# Tuning a nanobody against a DUF2742 protein, trial by trial

A tryptophan on a target helix gives this site its broadest nonpolar surface, and acidic residues crowd the loops around it. The target is a DUF2742 domain-containing protein from Nocardioides bruguierae, and the binder is a nanobody, a single antibody domain that reaches its target mainly through three loops, CDR1 to CDR3. Every structure and every outcome below is computed, not measured in an experiment.

Target sequence: MTNRTETERHSSLPAGGPGTPDEDDEVVVGPLRLRALRHAGPFWDGEGHLSDDVDVLRAWLGASRGLIEDALAWARAYQDLADDPGPAWRRRHWDQQQVLLRRLADEVSPGIEVEPALDEPPATPW

Starting nanobody: QVQLQESGGGLVQAGGSLRLSCAVSGITLSGFILYWYRQAPGKQRELVAIIHPAGNTKYADSAKGRFTISRDNTKNTVYLQMDNLKPEDTAVYYCNAFNVYASYWGQGTQVTVSS

Here is the predicted structure of the unmutated complex.
């Protein structure tokens, strides 16, 4: 169990003062990922979940409203399932994810890495 | 039972400051992502700020440069320092503690900014 007090514990402080942005203050840290989860929205970076707020995501990602809404709907389709879907549904959902990842890679602001789309599903049982 | 209780809201003049607190019982905050949201009358709830378990923070554009989210795991409390308040910041402010297993919400605290 980690009981560290959450304070600014960096050994080197930023040169700028509080509230002064610089180019190293980018919101997305590490690769942007899409995840289909039962209890969380789809947009994640290396630090964790970002947001489900479309206007916030537009500002943070630089992606279009339509793309962001499509990704949120993709995640909701998984969350709305009453029962475990069949393998055909899971394959189509995975295909949609790859399309969204390619669209994200084209649209996100410079400097944001998006997890790569794959041509074939991972070797994970369905 | 998990409880999140916001406090520190109130009436303040434009340009003023408030510090919101969210005291949490029934869970240990150290593994949770913590959010502040707000909802003005007739509007959808919107994100204000995030603080991750490692202490990294993110802010909505409307809050950036004016608001500061922080956490004190020893007090099991999350804070929102709000400076240079504007009438458009008037809303009920909610804290949310989240991980992939659970999401817990407070009851909210009213912030009213008069011109």

Residues are numbered sequentially along each chain. The tryptophan is Trp60 of the target, with Val56 on the same helix. The loops supply Asp45, Glu47, Gly48, His49 and Leu50, along with His39, Ala40 and Trp44. In the starting model, the binder's CDR2 covers the acidic stretch and Trp60, CDR1 meets His49, and CDR3 lies over His39, Ala40 and Trp44.

Each trial edits the parent sequence, meaning the best design so far. A superior variant becomes the new parent sequence; otherwise the parent stays.

## Trial 1: proline 53 to asparagine, lysine 58 to isoleucine

Both edits fall in CDR2, and together they are inferior by the score, so the parent sequence stands. Pro53 has no steady contact with the target. Lys58 is far busier: it forms salt bridges with the target's Asp45 and Glu47, hydrogen-bonds to the backbone of Val27, and lies against Val27, Leu50 and Trp60. The variant's predicted pose is too uncertain to read new contacts from. Isoleucine carries no charge to offer the two acids, which may contribute, but this pairing cannot separate the two edits.

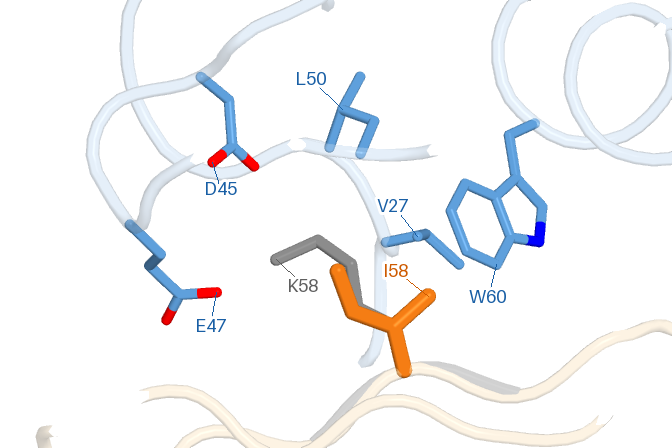
Lysine 58 to isoleucine, laid onto the earlier design's pose, with the old side chain gray, the new one orange and target residues Val27, Asp45, Glu47, Leu50 and Trp60 blue. Only one of the repeated predictions is pictured each time, with dashes for its possible hydrogen bonds; a bond that most other predictions lack is treated as absent in the text.

## Trial 2: histidine 52 to tyrosine

This single CDR2 edit is inferior by the score, and the parent sequence is kept. His52 rests against the target's Glu47 and Gly48, and its side chain hydrogen-bonds to the backbone of His49. With tyrosine, the model does not settle on a reliable arrangement. Tyrosine is also aromatic and can also hydrogen-bond, so the contacts do not explain the result.

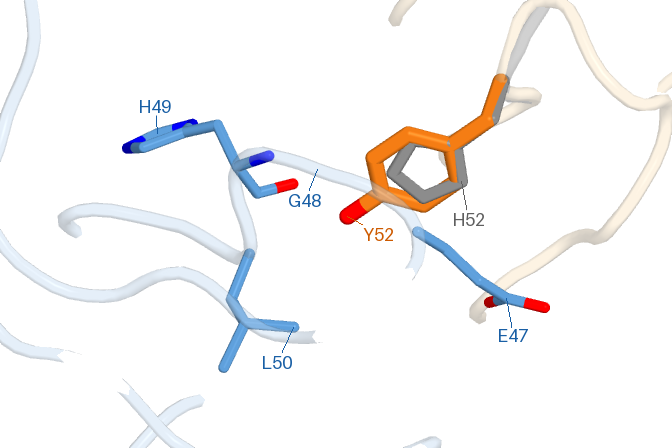
Histidine 52 to tyrosine, laid onto the earlier design's pose near target residues Glu47, Gly48, His49 and Leu50.

## Trial 3: asparagine 56 to serine, tyrosine 101 to aspartate

One edit is in CDR2 and the other in CDR3; the pair is superior by the score and becomes the new parent sequence. Asn56 both hydrogen-bonds to the target's Glu47 and lies against it. Ser56 keeps the hydrogen bond but loses the packing. Tyr101 has no steady partner, while Asp101 just grazes the target's His39. Elsewhere, the binder's Ile33 now reaches Gly48. A small polar side chain seems to be enough beside Glu47, but the gain belongs to the pair, since neither edit is tested alone.

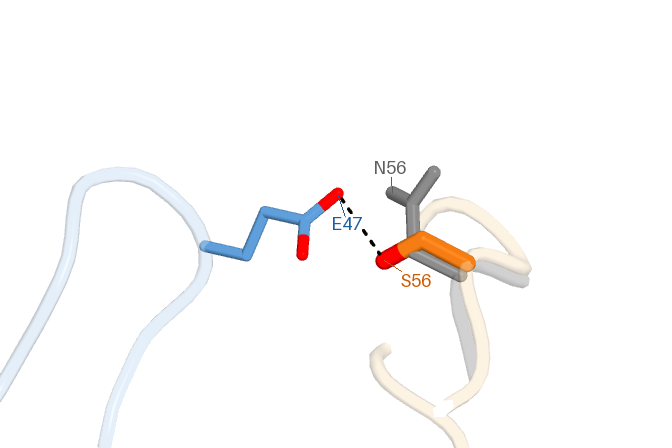
Asparagine 56 to serine, beside target residue Glu47.

## Trial 4: lysine 58 to arginine

In CDR2, this edit is far inferior by the score, so the parent sequence remains. Lys58 forms salt bridges with the target's Asp45 and Glu47 and lies along Val27, Leu50 and Trp60. No dependable pose emerges for Arg58. Arginine is positively charged too, so charge alone does not seem to satisfy this spot; the larger head group may fit less well.

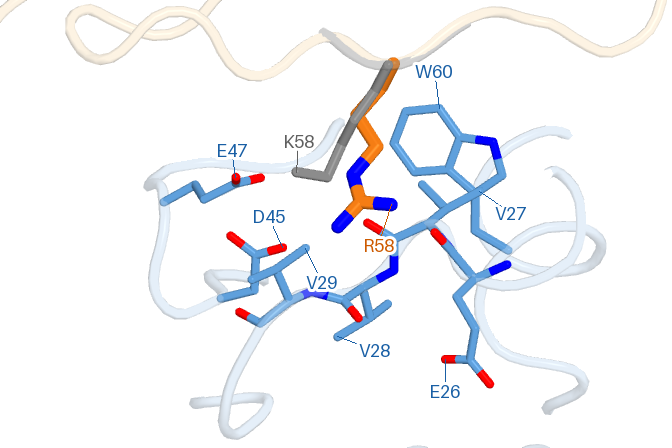
Lysine 58 to arginine, laid onto the earlier design's pose, with target residues including Val27, Asp45, Glu47 and Trp60.

## Trial 5: histidine 52 to tyrosine

The edit from Trial 2 returns, now in a parent sequence carrying Ser56 and Asp101. This time it is superior by the score and is carried forward. In this parent, His52 rests only against the target's Glu47. Tyr52 covers both Glu47 and Gly48, and its side chain hydrogen-bonds to the backbone of His49. Two further side-chain hydrogen bonds appear, from the binder's Tyr35 to the backbone of His49 and from Lys58 to the backbone of Val27. The broader contact may account for the gain. The reversal suggests that the surrounding sequence matters, though not whether residue 56, residue 101 or both are responsible.

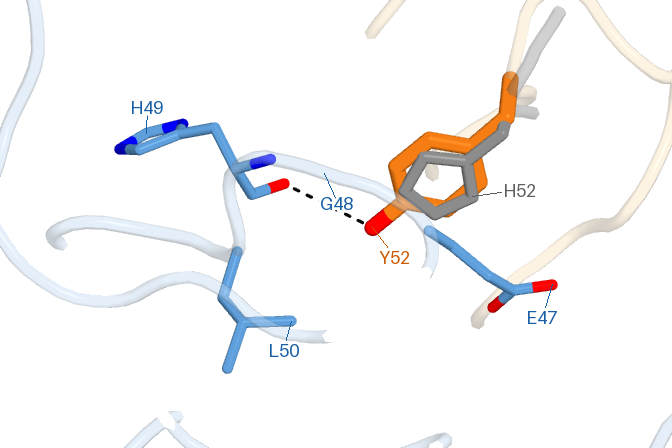
Histidine 52 to tyrosine, beside target residues Glu47, Gly48, His49 and Leu50.

## Trial 6: serine 56 to leucine, phenylalanine 98 to tyrosine

These edits, in CDR2 and CDR3, are together far inferior by the score; the parent sequence holds. Ser56 hydrogen-bonds to the target's Glu47, and Phe98 nestles against Ala40, Trp44 and His49. The variant yields no pose firm enough to interpret. Leucine's side chain cannot hydrogen-bond to Glu47, a plausible part of the loss, but the share owed to each edit is unknown.

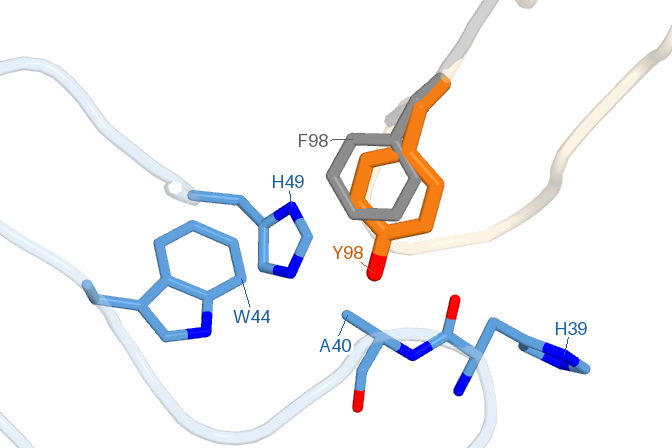
Phenylalanine 98 to tyrosine, laid onto the earlier design's pose near target residues His39, Ala40, Trp44 and His49.

## Trial 7: tyrosine 52 to tryptophan

This CDR2 edit is far inferior by the score, leaving the parent sequence in place. Tyr52 lies over the target's Glu47 and Gly48 and hydrogen-bonds through its side chain to the backbone of His49. The contacts of Trp52 cannot be read with confidence. Both residues are aromatic, so aromaticity alone does not appear to be enough; tryptophan's extra bulk may be hard to accommodate.

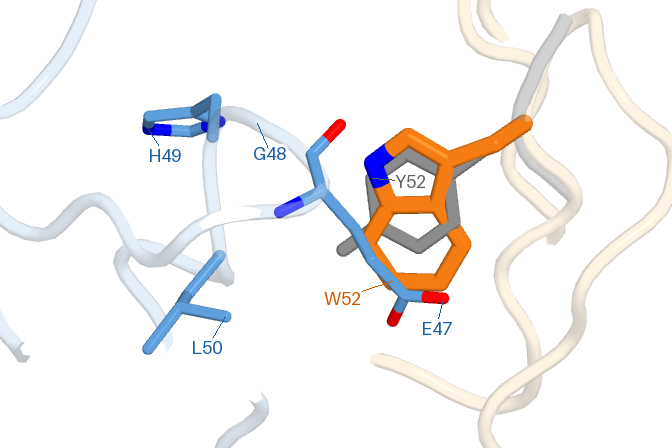
Tyrosine 52 to tryptophan, laid onto the earlier design's pose near target residues Glu47, Gly48, His49 and Leu50.

## Trial 8: tyrosine 59 to isoleucine

At the end of CDR2, this edit is far inferior by the score, and the parent sequence is unchanged. Tyr59 makes only glancing contact with the target's Trp60, and the model gives no trustworthy placement for Ile59. So slight a contact does not explain so large a drop.

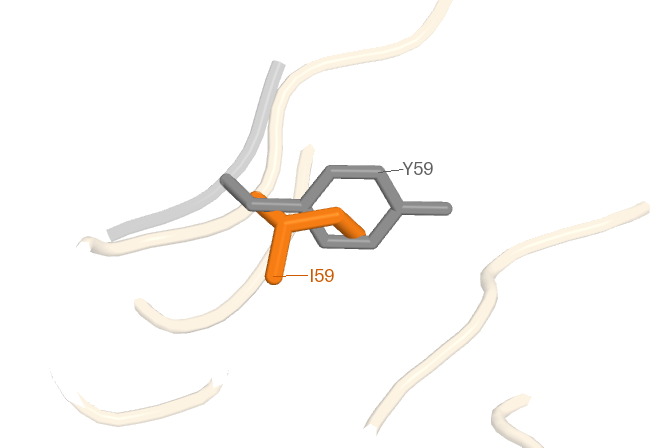
Tyrosine 59 to isoleucine, laid onto the earlier design's pose, with no target residue close enough to be drawn.

## Trial 9: phenylalanine 98 to leucine

This CDR3 edit is far inferior by the score, so the parent sequence stays. Phe98 sits against the target's Ala40, Trp44 and His49. For Leu98 the predicted arrangement is unsure. Both side chains are nonpolar, so a change in polarity is not the answer, and the contacts leave the size of the loss unexplained.

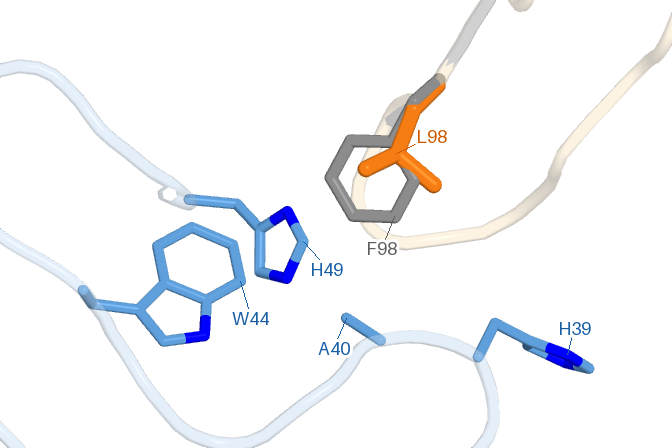
Phenylalanine 98 to leucine, laid onto the earlier design's pose near target residues His39, Ala40, Trp44 and His49.

## Trial 10: lysine 58 to isoleucine

Here the CDR2 edit from Trial 1 is made without a partner. It is far inferior by the score, and the parent sequence persists. Lys58 has salt bridges to the target's Asp45 and Glu47, a side-chain hydrogen bond to the backbone of Val27, and packing against Val27, Leu50 and Trp60. Ile58 has no reliably modelled contacts. Isoleucine could suit the nonpolar neighbors but cannot pair with the acids, and that is the likely cost.

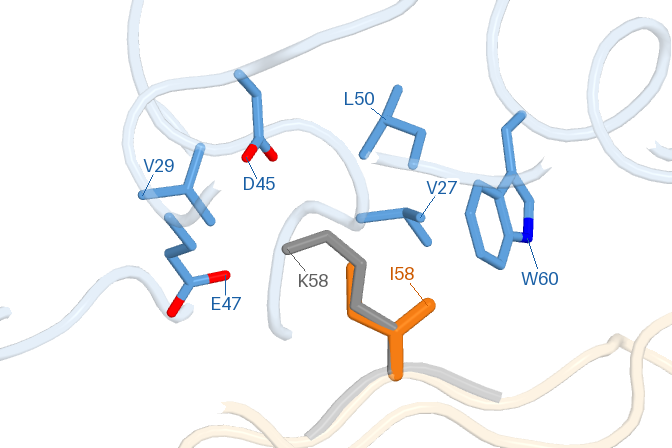
Lysine 58 to isoleucine, laid onto the earlier design's pose, with target residues including Val27, Asp45, Glu47, Leu50 and Trp60.

## Trial 11: valine 100 to asparagine

In CDR3, this edit is superior by the score and yields a new parent sequence. Val100 only brushes the target's Leu37, His39 and Trp44; Asn100 has similarly light contact with His39 and Trp44. The whole pose shifts, and the binder's Tyr35 loses its hydrogen bond to the backbone of His49. Nothing in these contacts accounts for the improvement.

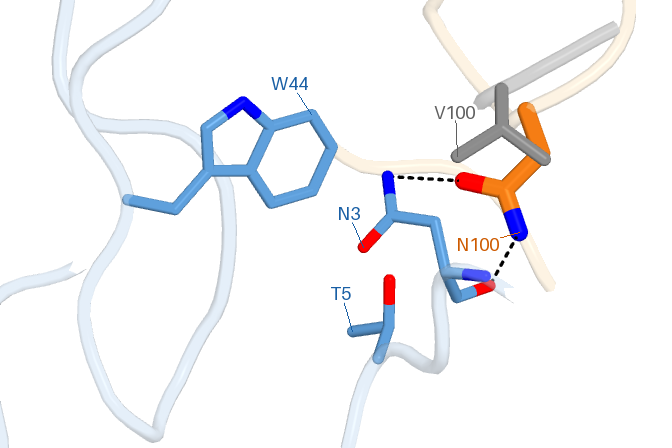
Valine 100 to asparagine, with the old binder laid onto the new pose, near target residues Asn3, Thr5 and Trp44.

## Trial 12: isoleucine 33 to lysine, serine 103 to alanine

The first edit is in CDR1 and the second in CDR3. Together they are far inferior by the score, and the parent sequence survives. Ile33 lies against the target's Gly48, while Ser103 scarcely meets His39. The variant's pose is not dependable. Placing a charge where a nonpolar side chain packs may be costly, but the two edits cannot be told apart here.

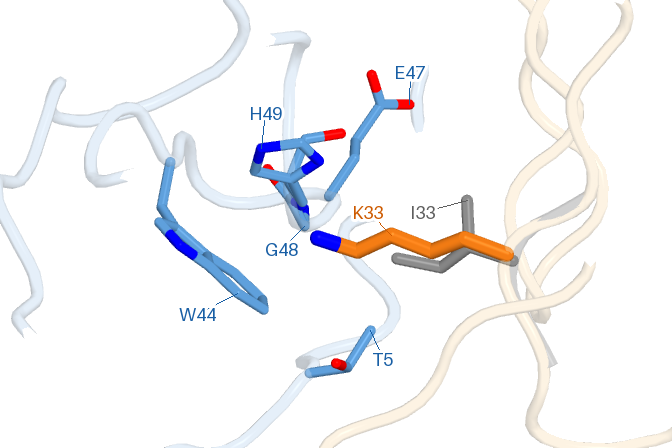
Isoleucine 33 to lysine, laid onto the earlier design's pose, with target residues including Trp44, Glu47, Gly48 and His49.

## Trial 13: isoleucine 33 to aspartate

Alone in CDR1, this edit is far inferior by the score; the parent sequence is retained. Ile33 again lies against the target's Gly48, and Asp33 has no clear modelled position. The likely reason is that a charged side chain is a poor substitute for a nonpolar one in this packed spot.

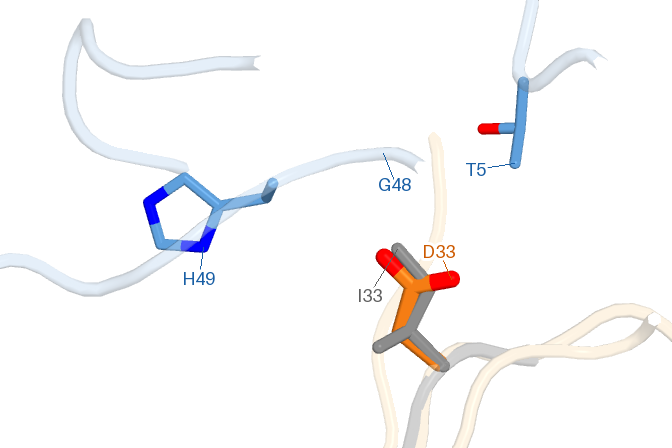
Isoleucine 33 to aspartate, laid onto the earlier design's pose near target residues Thr5, Gly48 and His49.

## Trial 14: lysine 58 to arginine

The CDR2 edit from Trial 4 is repeated now that Asn100 is present, and it is again far inferior by the score. The parent sequence remains. This time the contacts are readable: Arg58 keeps the salt bridges to the target's Asp45 and Glu47, the hydrogen bond to the backbone of Val27, and the packing against Val27 and Trp60. It loses Leu50, and the pose shifts. Arginine's greater size may disturb the fit, though the one lost contact looks small beside the size of the drop.

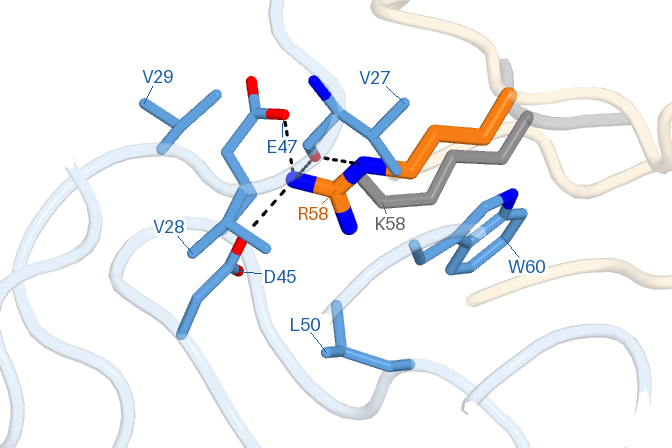
Lysine 58 to arginine, with target residues including Val27, Asp45, Glu47, Leu50 and Trp60.

## Trial 15: tyrosine 52 to tryptophan

This CDR2 edit, first seen in Trial 7, is also retried beside Asn100. It is far inferior by the score once more, and the parent sequence carries on. Tyr52 still covers the target's Glu47 and Gly48 and hydrogen-bonds to the backbone of His49, whereas the pose with Trp52 is uncertain. Excess bulk remains a reasonable inference.

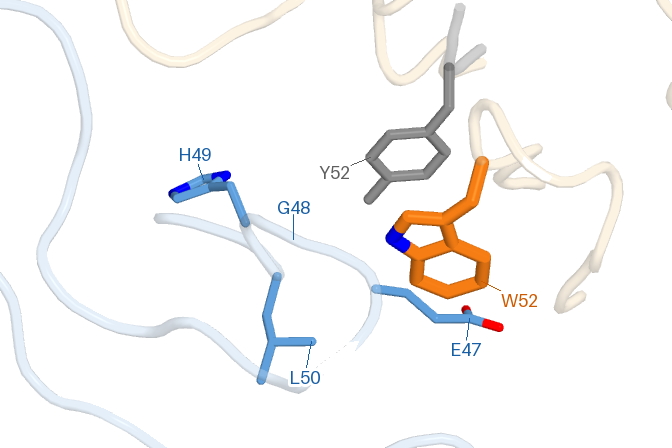
Tyrosine 52 to tryptophan, beside target residues Glu47, Gly48, His49 and Leu50.

## Trial 16: tyrosine 59 to glutamate, serine 103 to aspartate

These CDR2 and CDR3 edits are jointly far inferior by the score, so the parent sequence is kept. The backbone of Tyr59 hydrogen-bonds to the target's Trp60, and Ser103 lightly meets His39. The variant gives no secure contacts. Two added negative charges may sit badly against a target surface rich in acids, but the trial does not show which edit does the harm.

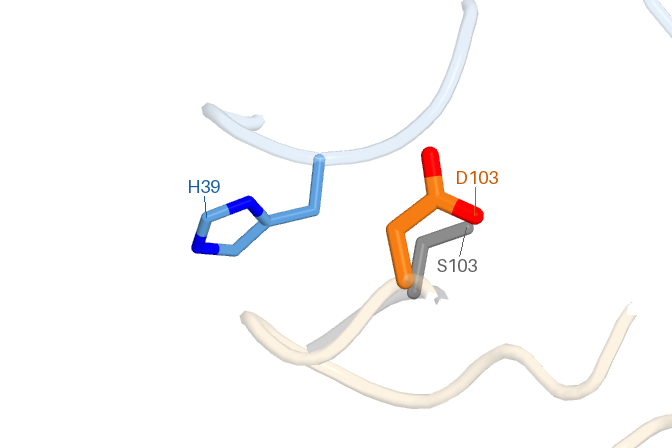
Serine 103 to aspartate, laid onto the earlier design's pose near target residue His39.

## Trial 17: phenylalanine 98 to leucine

The CDR3 edit from Trial 9 is tried again, with Asn100 now the only difference in the parent sequence. It is superior by the score and is adopted. Phe98 rests against the target's His39, Ala40 and Trp44; Leu98 moves to Ala40 and His49. The pose shifts, and the backbone hydrogen bond from the binder's Tyr59 to Trp60 disappears. The contacts alone do not explain the gain, but the reversal suggests that residue 100 influences what position 98 accepts.

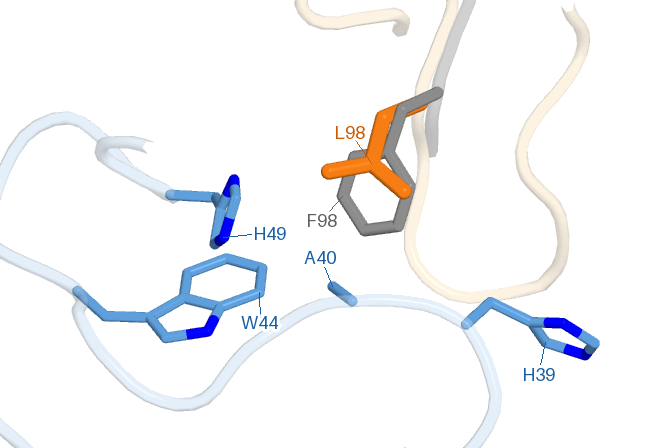
Phenylalanine 98 to leucine, beside target residues His39, Ala40, Trp44 and His49.

## The resulting design

The overall best is the design from Trial 17, far superior to the start by the score. It carries Tyr52, Ser56, Leu98, Asn100 and Asp101.

Final nanobody: QVQLQESGGGLVQAGGSLRLSCAVSGITLSGFILYWYRQAPGKQRELVAIIYPAGSTKYADSAKGRFTISRDNTKNTVYLQMDNLKPEDTAVYYCNALNNDASYWGQGTQVTVSS

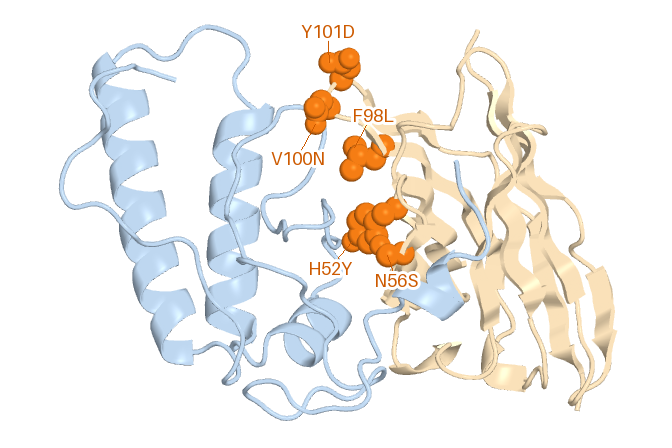
The whole final complex, with the target pale blue, the binder pale orange and the side chains that differ from the start shown as orange spheres.

## What this target wants from a binder

The predictions favor a lysine at position 58, where it can meet Asp45 and Glu47 while lying along Val27, Leu50 and Trp60. Isoleucine lacks the charge, and arginine keeps it yet still fares far worse, so both are best avoided.

Position 52 favors tyrosine, which covers Glu47 and Gly48 and bonds to the backbone of His49. That preference depends on the surrounding sequence, since tyrosine is inferior in the starting design. Tryptophan is disfavored in both parents tested. At position 56, a small polar serine keeps the link to Glu47, though its benefit is known only alongside Asp101, and leucine is tested only beside another edit.

Position 33 favors a nonpolar side chain against Gly48 and His49. Aspartate is costly there by itself, while the evidence against lysine is shared with a second edit. Position 98 also favors a nonpolar residue, with leucine preferred only once Asn100 is in place. Asparagine at 100 helps for reasons the contacts do not reveal.

Tyrosine 59 is best left alone: isoleucine is far inferior there, even though the visible contact is slight. The broader lesson is to match the acids with a well-fitted positive charge, keep nonpolar packing where it already exists, and retest an edit when its neighbors change.